A minibinder against a MerR family transcriptional regulator

The binder covered an arginine-rich surface, formed by helices and neighbouring strands, on a MerR family transcriptional regulator from Kitasatospora phosalacinea. All structures and outcomes here were computed, with each design judged at its predicted interface, and none was measured.

Target sequence: MREIKPEPPPEGLTIAEAAEWTGVSVHTLRYYERAGLVVTGIDRTPGGRRRYHHRDLRWIDVCTRLRATGMPIRTLRRYADLVAAGVGNEPERLALLESHRAEVAERLAELGAHLAAIDHKVTTYRARLAEGSAEGLWAPAPLEAPPEAPVDEPLNKP

Starting binder, 76 residues: MNIEAFVKTPEERALYDEFQAMLESGELSEDPLIKFAGAVDEKMERDGEITPEGEALFERAFELIVELDDSGYFNQ

Here is the predicted structure of the unmutated complex.
Amino acid sequence: MREIKPEPPPEGLTIAEAAEWTGVSVHTLRYYERAGLVVTGIDRTPGGRRRYHHRDLRWIDVCTRLRATGMPIRTLRRYADLVAAGVGNEPERLALLESHRAEVAERLAELGAHLAAIDHKVTTYRARLAEGSAEGLWAPAPLEAPPEAPVDEPLNKP
Amino acid sequence: MNIEAFVKTPEERALYDEFQAMLESGELSEDPLIKFAGAVDEKMERDGEITPEGEALFERAFELIVELDDSGYFNQ
């Protein structure tokens, strides 16, 4: 999304202007259309040049935002096909989006677990450095001939 | 399908060579592949003619993009 998006003129934007409007490259716009992702029907001048109207630009924004969530091109094509087919298949569109939402949620949960693991390590090191006892964090287990002291680091059972 | 009849200008040659270099090296990334696919479409539009060579080049790039995307290759 850009800070300033002037309304397109009635005759539409050129492909170069549409690229500036949408924030994707001219090559991406051509690719999206040939790949069947642009279902709004891009107008052409008599000379065969593309003209992008507001509805086209908004649809392309939808495509780029869905791609940014990690939606596969194959899935986005299915979504685009459902939209192009017209009214009546909204439950299928919802199911597709719900399935993708679940995939994104799974990746978010995995990253959250990874963050928690790092936070635990960071917290452990901060506490041990503050008390001057960080030397034992990486000690090979047998080097402490006597038993370890399981005080507040009893979970330090690596 | 590599057709000299399709690639005419130095700029077109450079893009084609870049695409071939990616295929040979195996170091693939999404934006350069999309750039090549878009450039093939642009050339056919500019030439006013859809050719079997241009269609084949676009399809090669498109199929590769889709397969790499499906496998998560671009997520690295």

The binder presented its second and third helices to this surface. Each design was compared with the baseline, the best design up to that point. Below, edited residues belong to the binder and their contact partners to the target.

The first design combined p.Ile65Ser and p.Asp70Lys in the third helix. Ile65 had rested on the target's Tyr31, and Asp70 had formed a salt bridge with Arg74. Predicted affinity fell. Ser65 hydrogen-bonded to Tyr31, while Lys70 hardly reached Arg74. The lost charge pair was a plausible cause, though the edits were not separated.

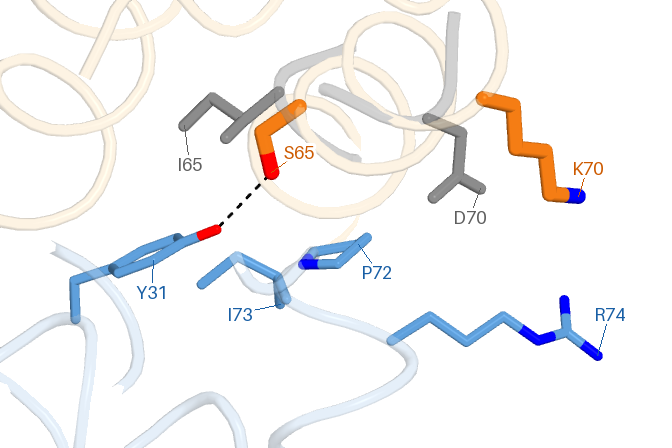
Edits p.Ile65Ser and p.Asp70Lys near Tyr31 and Arg74, with old side chains gray, new ones orange and target residues blue. The close-ups each come from a single predicted structure, whose polar contacts are dashed; the text goes by what most predictions agree on, which may be fewer bonds.

Next came p.Ile65Tyr, again beside Tyr31, with p.Asp69Trp. Asp69 had paired with Arg67 and hydrogen-bonded to the backbone of Ile73. The pair was predicted to be tolerated, and the baseline stayed. Both rings lay against Arg67 and Ile73, with hydrogen bonds from Tyr65 to Arg67 and from Trp69 to the Met71 backbone. These contacts may have offset the missing salt bridge.

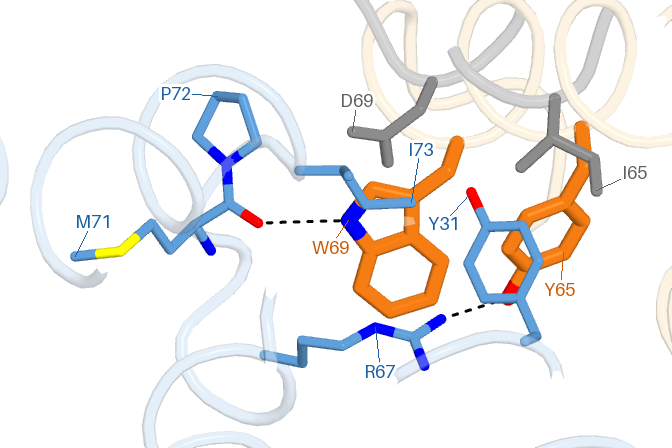
Edits p.Asp69Trp and p.Ile65Tyr with target Tyr31, Arg67, Met71 and Ile73.

Edits p.Leu28Tyr and p.Val66Glu replaced a loop residue without lasting target contact and a valine that grazed Tyr31, Ile73 and Arg74. The modelled interface improved, and this became the baseline. Glu66 formed salt bridges with Arg74 and Arg77, whereas Tyr28 made no stable contact. An acid between these positive charges was the likelier source of the gain.

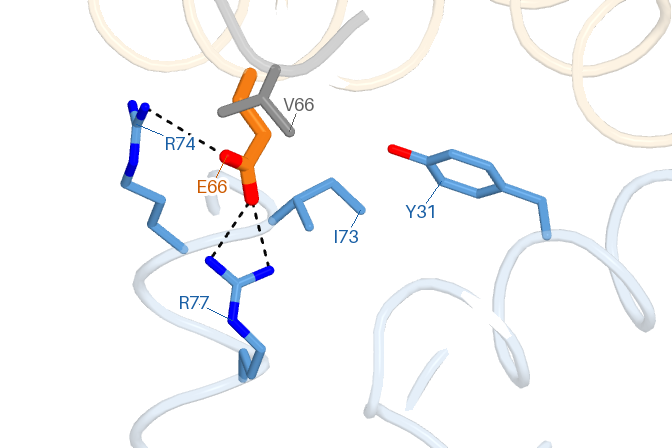
Edit p.Val66Glu with target Arg74 and Arg77.

Another design paired p.Ile65Tyr with p.Asp69Glu, where the old residues had touched Tyr31 and, at 69, Arg67, Pro72 and the Ile73 backbone. The calculation disfavored it. Glu69 kept the aspartate's partners, and Tyr65 added contacts with Ile73 and Arg67, so the contacts did not explain the decline.

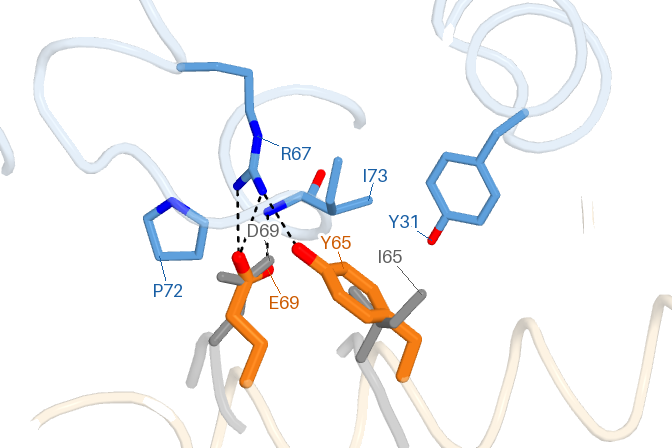
Edits p.Asp69Glu and p.Ile65Tyr with target Tyr31, Arg67 and Ile73.

The same two residues, with the same partners, then received p.Ile65Val and p.Asp69Glu. Predicted affinity rose, and both edits entered the baseline. Val65 only brushed Tyr31 and Ile73, while Glu69 held Arg67 and added packing against Ile73. Only position 65 differed from the preceding design, so valine suited it better than tyrosine alongside Glu69, perhaps by leaving more room.

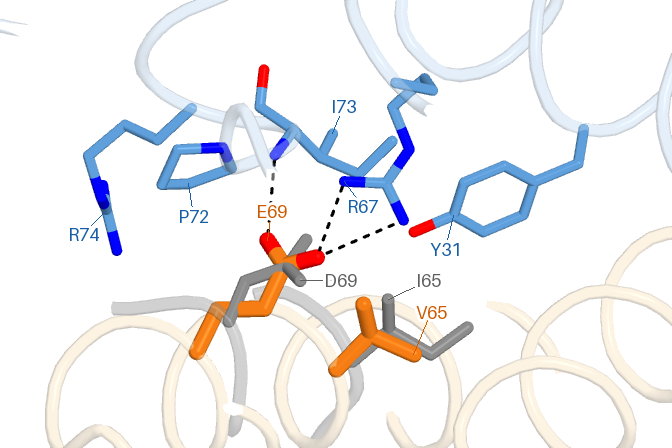
Edits p.Asp69Glu and p.Ile65Val with target Tyr31, Arg67 and Ile73.

The following design carried p.Val7Leu, p.Glu63Asp, p.Glu66Val and p.Glu69Asp. Val7 and Glu63 had no regular partners, Glu66 had bridged Arg74 and Arg77, and Glu69 had engaged Arg67, Pro72 and Ile73. The modelled interface deteriorated sharply. Asp69 still paired with Arg67, but Val66 offered only nonpolar contact with Ile73 and Arg74. Removing the charge at 66 probably contributed.

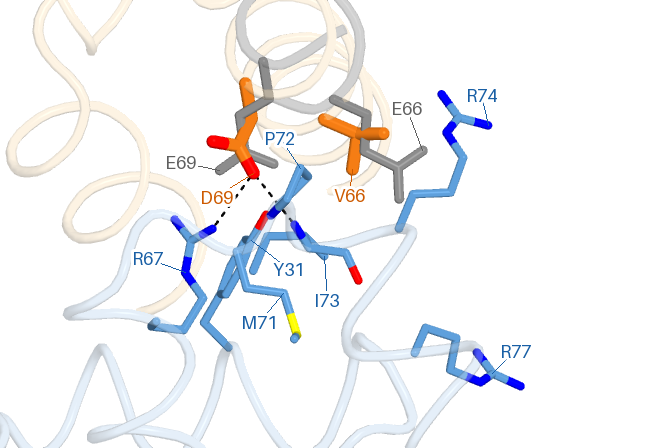
Edits p.Glu69Asp and p.Glu66Val with target Arg67, Ile73, Arg74 and Arg77.

Edit p.Met44Glu, at a second-helix residue that skimmed Arg34, was combined with p.Glu69Asp, at the partner of Arg67, Pro72 and Ile73. This was predicted to be severely damaging. Glu44 gained a salt bridge to Arg34, and Asp69 kept its polar bonds but lost its packing. The binder's Ala39 and Glu42 also came away from the target's His27. These losses hardly explained so large a fall.

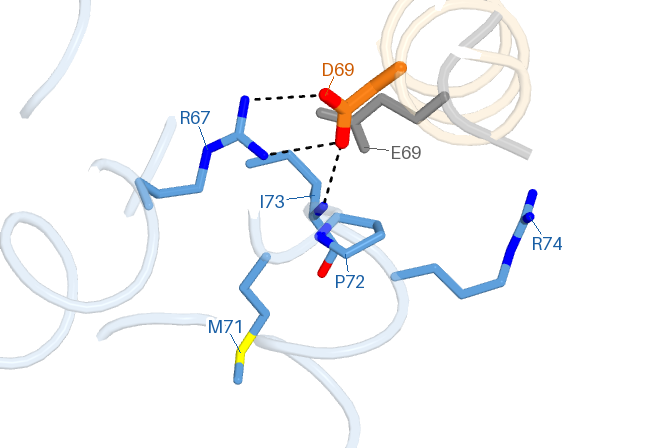
Edit p.Glu69Asp with target Arg67, Pro72 and Ile73.

Edits p.Glu30Ala, p.Glu42Lys, p.Glu45Arg and p.Phe58Ser came together. Glu30 had paired with Arg67, Glu42 had touched His27 and Arg30, Glu45 had bridged Arg30 and Arg50, and Phe58 had leaned on Arg34. The calculation strongly disfavored the design. No reliable pose emerged, so new contacts could not be assigned. Removing acids and adding positive charge opposite arginines probably caused repulsion.

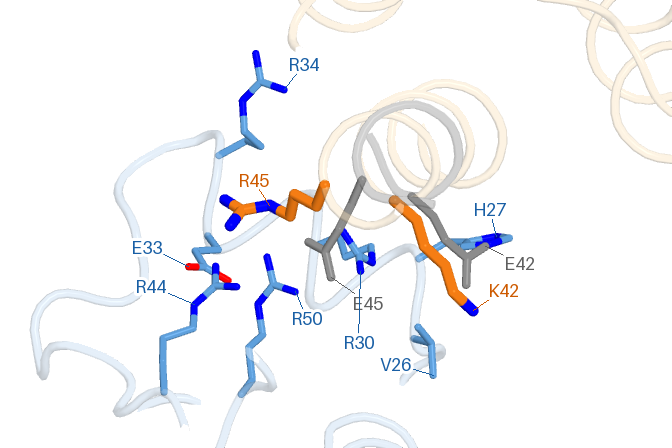
Edits p.Glu45Arg and p.Glu42Lys, overlaid on the earlier design's pose, with target His27, Arg30 and Arg50.

A further design joined p.Pro32Asp and p.Phe62Lys to p.Met44Glu and p.Glu69Asp. Pro32 had lacked a steady partner, and Phe62 had covered Tyr31 and Ala35. Met44 had grazed Arg34, and Glu69 had met Arg67, Pro72 and Ile73. The combination was predicted to be advantageous, and all four edits passed into the baseline. Glu44 paired with Arg34, Asp69 held Arg67 and Ile73, and Lys62 lay on Tyr31 and Ala35 despite the like charge of nearby Arg77.

Since the edits at 44 and 69 had fared badly by themselves, the difference came from Asp32, Lys62 or both. Asp32 made no lasting contact, and the mechanism remained unclear. The binder may have settled differently, as its Glu45 now also reached the target's Arg44 and Arg49.

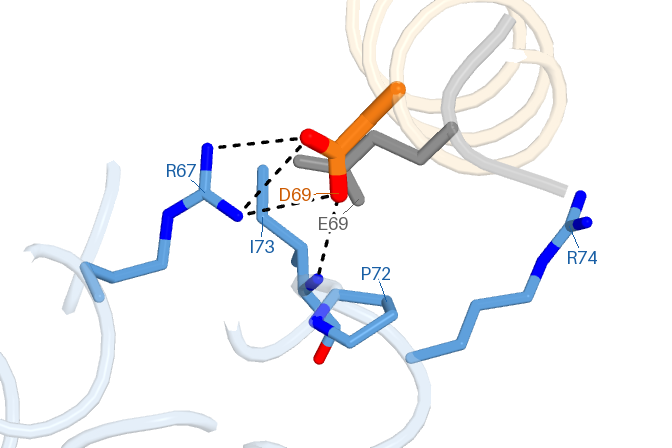
Edit p.Glu69Asp with target Arg67 and Ile73.

Then came p.Glu24Asp, p.Glu44Met, p.Lys62Phe and p.Glu66Val. Glu24 had no steady contact, Glu44 had paired with Arg34, Lys62 had rested on Tyr31 and Ala35, and Glu66 had bridged Arg74 and Arg77. Predicted affinity fell steeply. Phe62 preserved the packing, but Met44 and Val66 could form no salt bridges, which likely accounted for much of the loss.

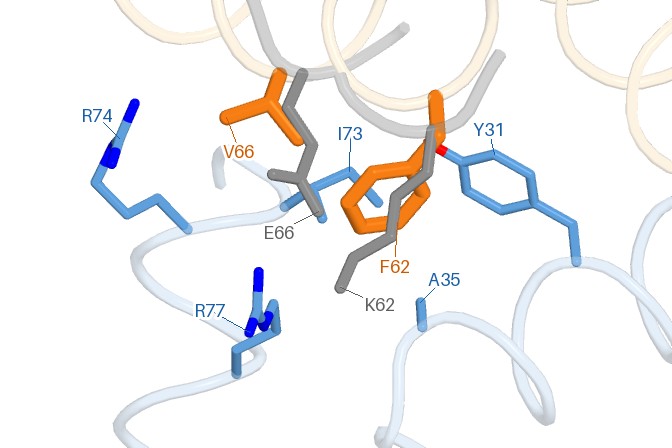
Edits p.Glu66Val and p.Lys62Phe with target Tyr31, Ala35, Arg74 and Arg77.

Edits p.Glu45Phe and p.Glu66Ile changed the partner of Arg30, Arg44, Arg49 and Arg50 and the partner of Arg74 and Arg77. The modelled interface deteriorated greatly. Phe45 sat against Gly48 and Arg49, and Ile66 against Arg74. Nonpolar contact apparently could not replace charge pairing across these two clusters.

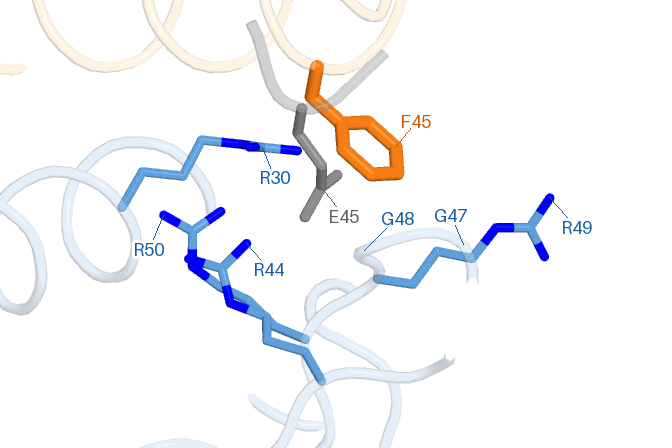
Edit p.Glu45Phe with target Arg30, Arg44, Gly48, Arg49 and Arg50.

With p.Glu44Asp and p.Val65Ile, the edits fell on an acid paired with Arg34 and a valine just reaching Tyr31 and Ile73. Predicted affinity was essentially unchanged, and the baseline stood. Asp44 kept the salt bridge, and Ile65 packed against Tyr31 while the binder's Lys62 left it. Both positions seemed to accept a close chemical relative.

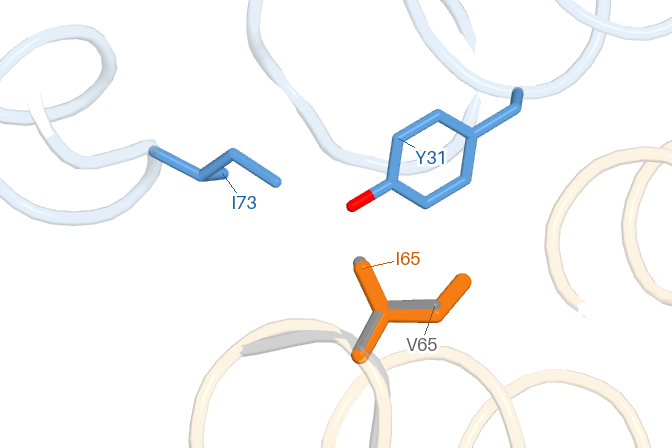
Edit p.Val65Ile with target Tyr31 and Ile73.

Edits p.Glu45Lys and p.Glu66Gln returned to the glutamates facing the Arg30 cluster and the Arg74 and Arg77 pair. They were predicted to be highly damaging. Lys45 placed a positive charge near Arg44, and Gln66 touched only Ile73. Glutamine is about the size of glutamate, so its missing salt bridges suggested a need for charge, although Lys45 shared any blame.

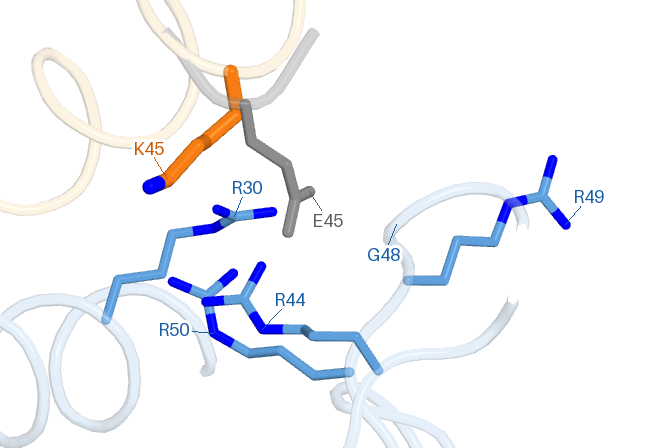
Edit p.Glu45Lys with target Arg30, Arg44, Arg49 and Arg50.

In another design, p.Glu45Asp shortened the acid in the Arg30 cluster, and p.Glu55Arg replaced one that by now scarcely met Arg34. Predicted affinity dropped a long way. Asp45 still paired with Arg30, Arg44 and Arg50 but lost Gly48 and Arg49, while Arg55 remained at the edge of Arg34. Shorter reach, added positive charge or both could have been responsible.

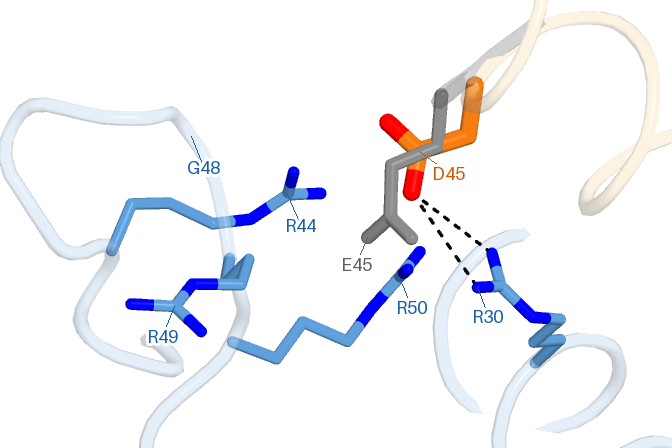
Edit p.Glu45Asp with target Arg30, Arg44, Gly48, Arg49 and Arg50.

Edits p.Asp32Phe and p.Lys62Glu altered a residue without steady contacts and the lysine lying on Tyr31 and Ala35 near Arg77. The result was heavily disfavored by the calculation. Glu62 formed a salt bridge with Arg77 but lost Ala35, and Phe32 found no partner. The contacts gave no clear explanation, and an extra salt bridge had not guaranteed a better prediction.

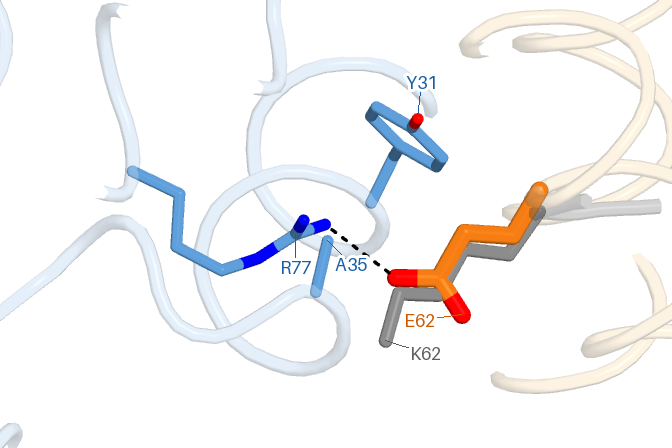
Edit p.Lys62Glu with target Tyr31, Ala35 and Arg77.

Edit p.Glu55Ile, at the fringe of Arg34, accompanied p.Lys62Tyr, over Tyr31 and Ala35. The modelled interface deteriorated. Tyr62 kept that packing and hydrogen-bonded to Arg77, Ile55 made little contact, and the binder's Phe58 lost Ala35. That loss or the removal of an acid may have mattered, but neither edit was isolated.

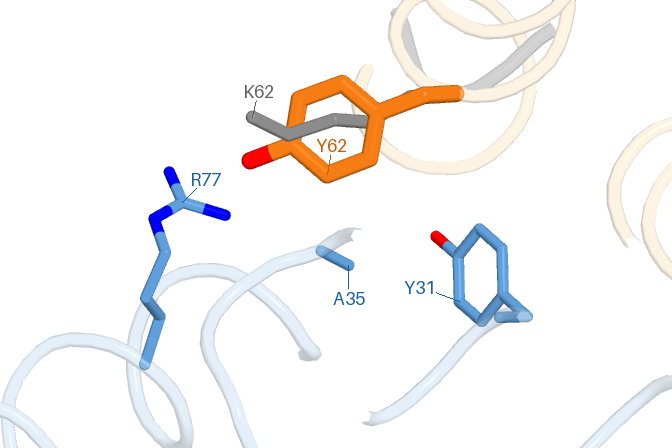
Edit p.Lys62Tyr with target Tyr31, Ala35 and Arg77.

The best design overall was therefore the ninth, which carried p.Leu28Tyr, p.Pro32Asp, p.Met44Glu, p.Phe62Lys, p.Ile65Val and p.Val66Glu, with position 69 back at aspartate. Its interface was confidently modelled, and its predicted affinity was far above that of the start.

Final binder: MNIEAFVKTPEERALYDEFQAMLESGEYSEDDLIKFAGAVDEKEERDGEITPEGEALFERAKELVEELDDSGYFNQ

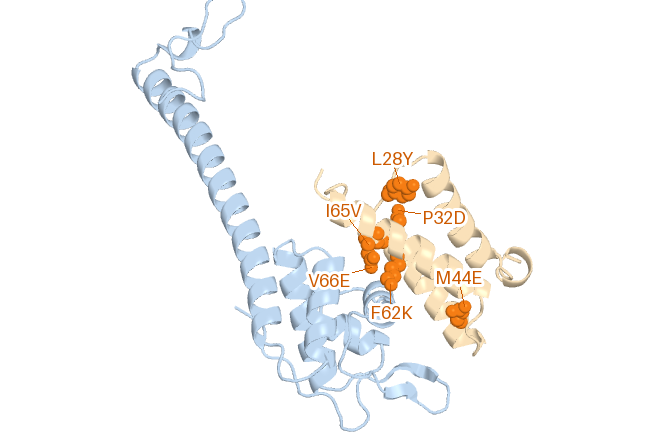
The final complex, with the target pale blue, the binder pale orange and side chains differing from the start as orange spheres.

The predictions favored acids arranged around a small packing centre. The best supported were the binder's Glu45, facing target Arg30, Arg44, Arg49 and Arg50, and Glu66, facing Arg74 and Arg77. Every design that replaced either glutamate fared far worse, although always with other edits present. Binder Asp41 and either acid at 44 engaged target Arg34, Glu30 and an acid at 69 engaged Arg67, and Asp70 engaged Arg74. At the centre, binder Ile34, Phe58 and Lys62 covered target Tyr31, with valine or isoleucine suiting position 65.

The calculations argued against neutral or positive side chains at binder positions 45 and 66, and more tentatively against positive ones at 42, 55 and 70. Charge matching had limits, however, since the design with Asp32 and Lys62 was favored over every tested alternative at those positions, even one offering an acid to the target's Arg77.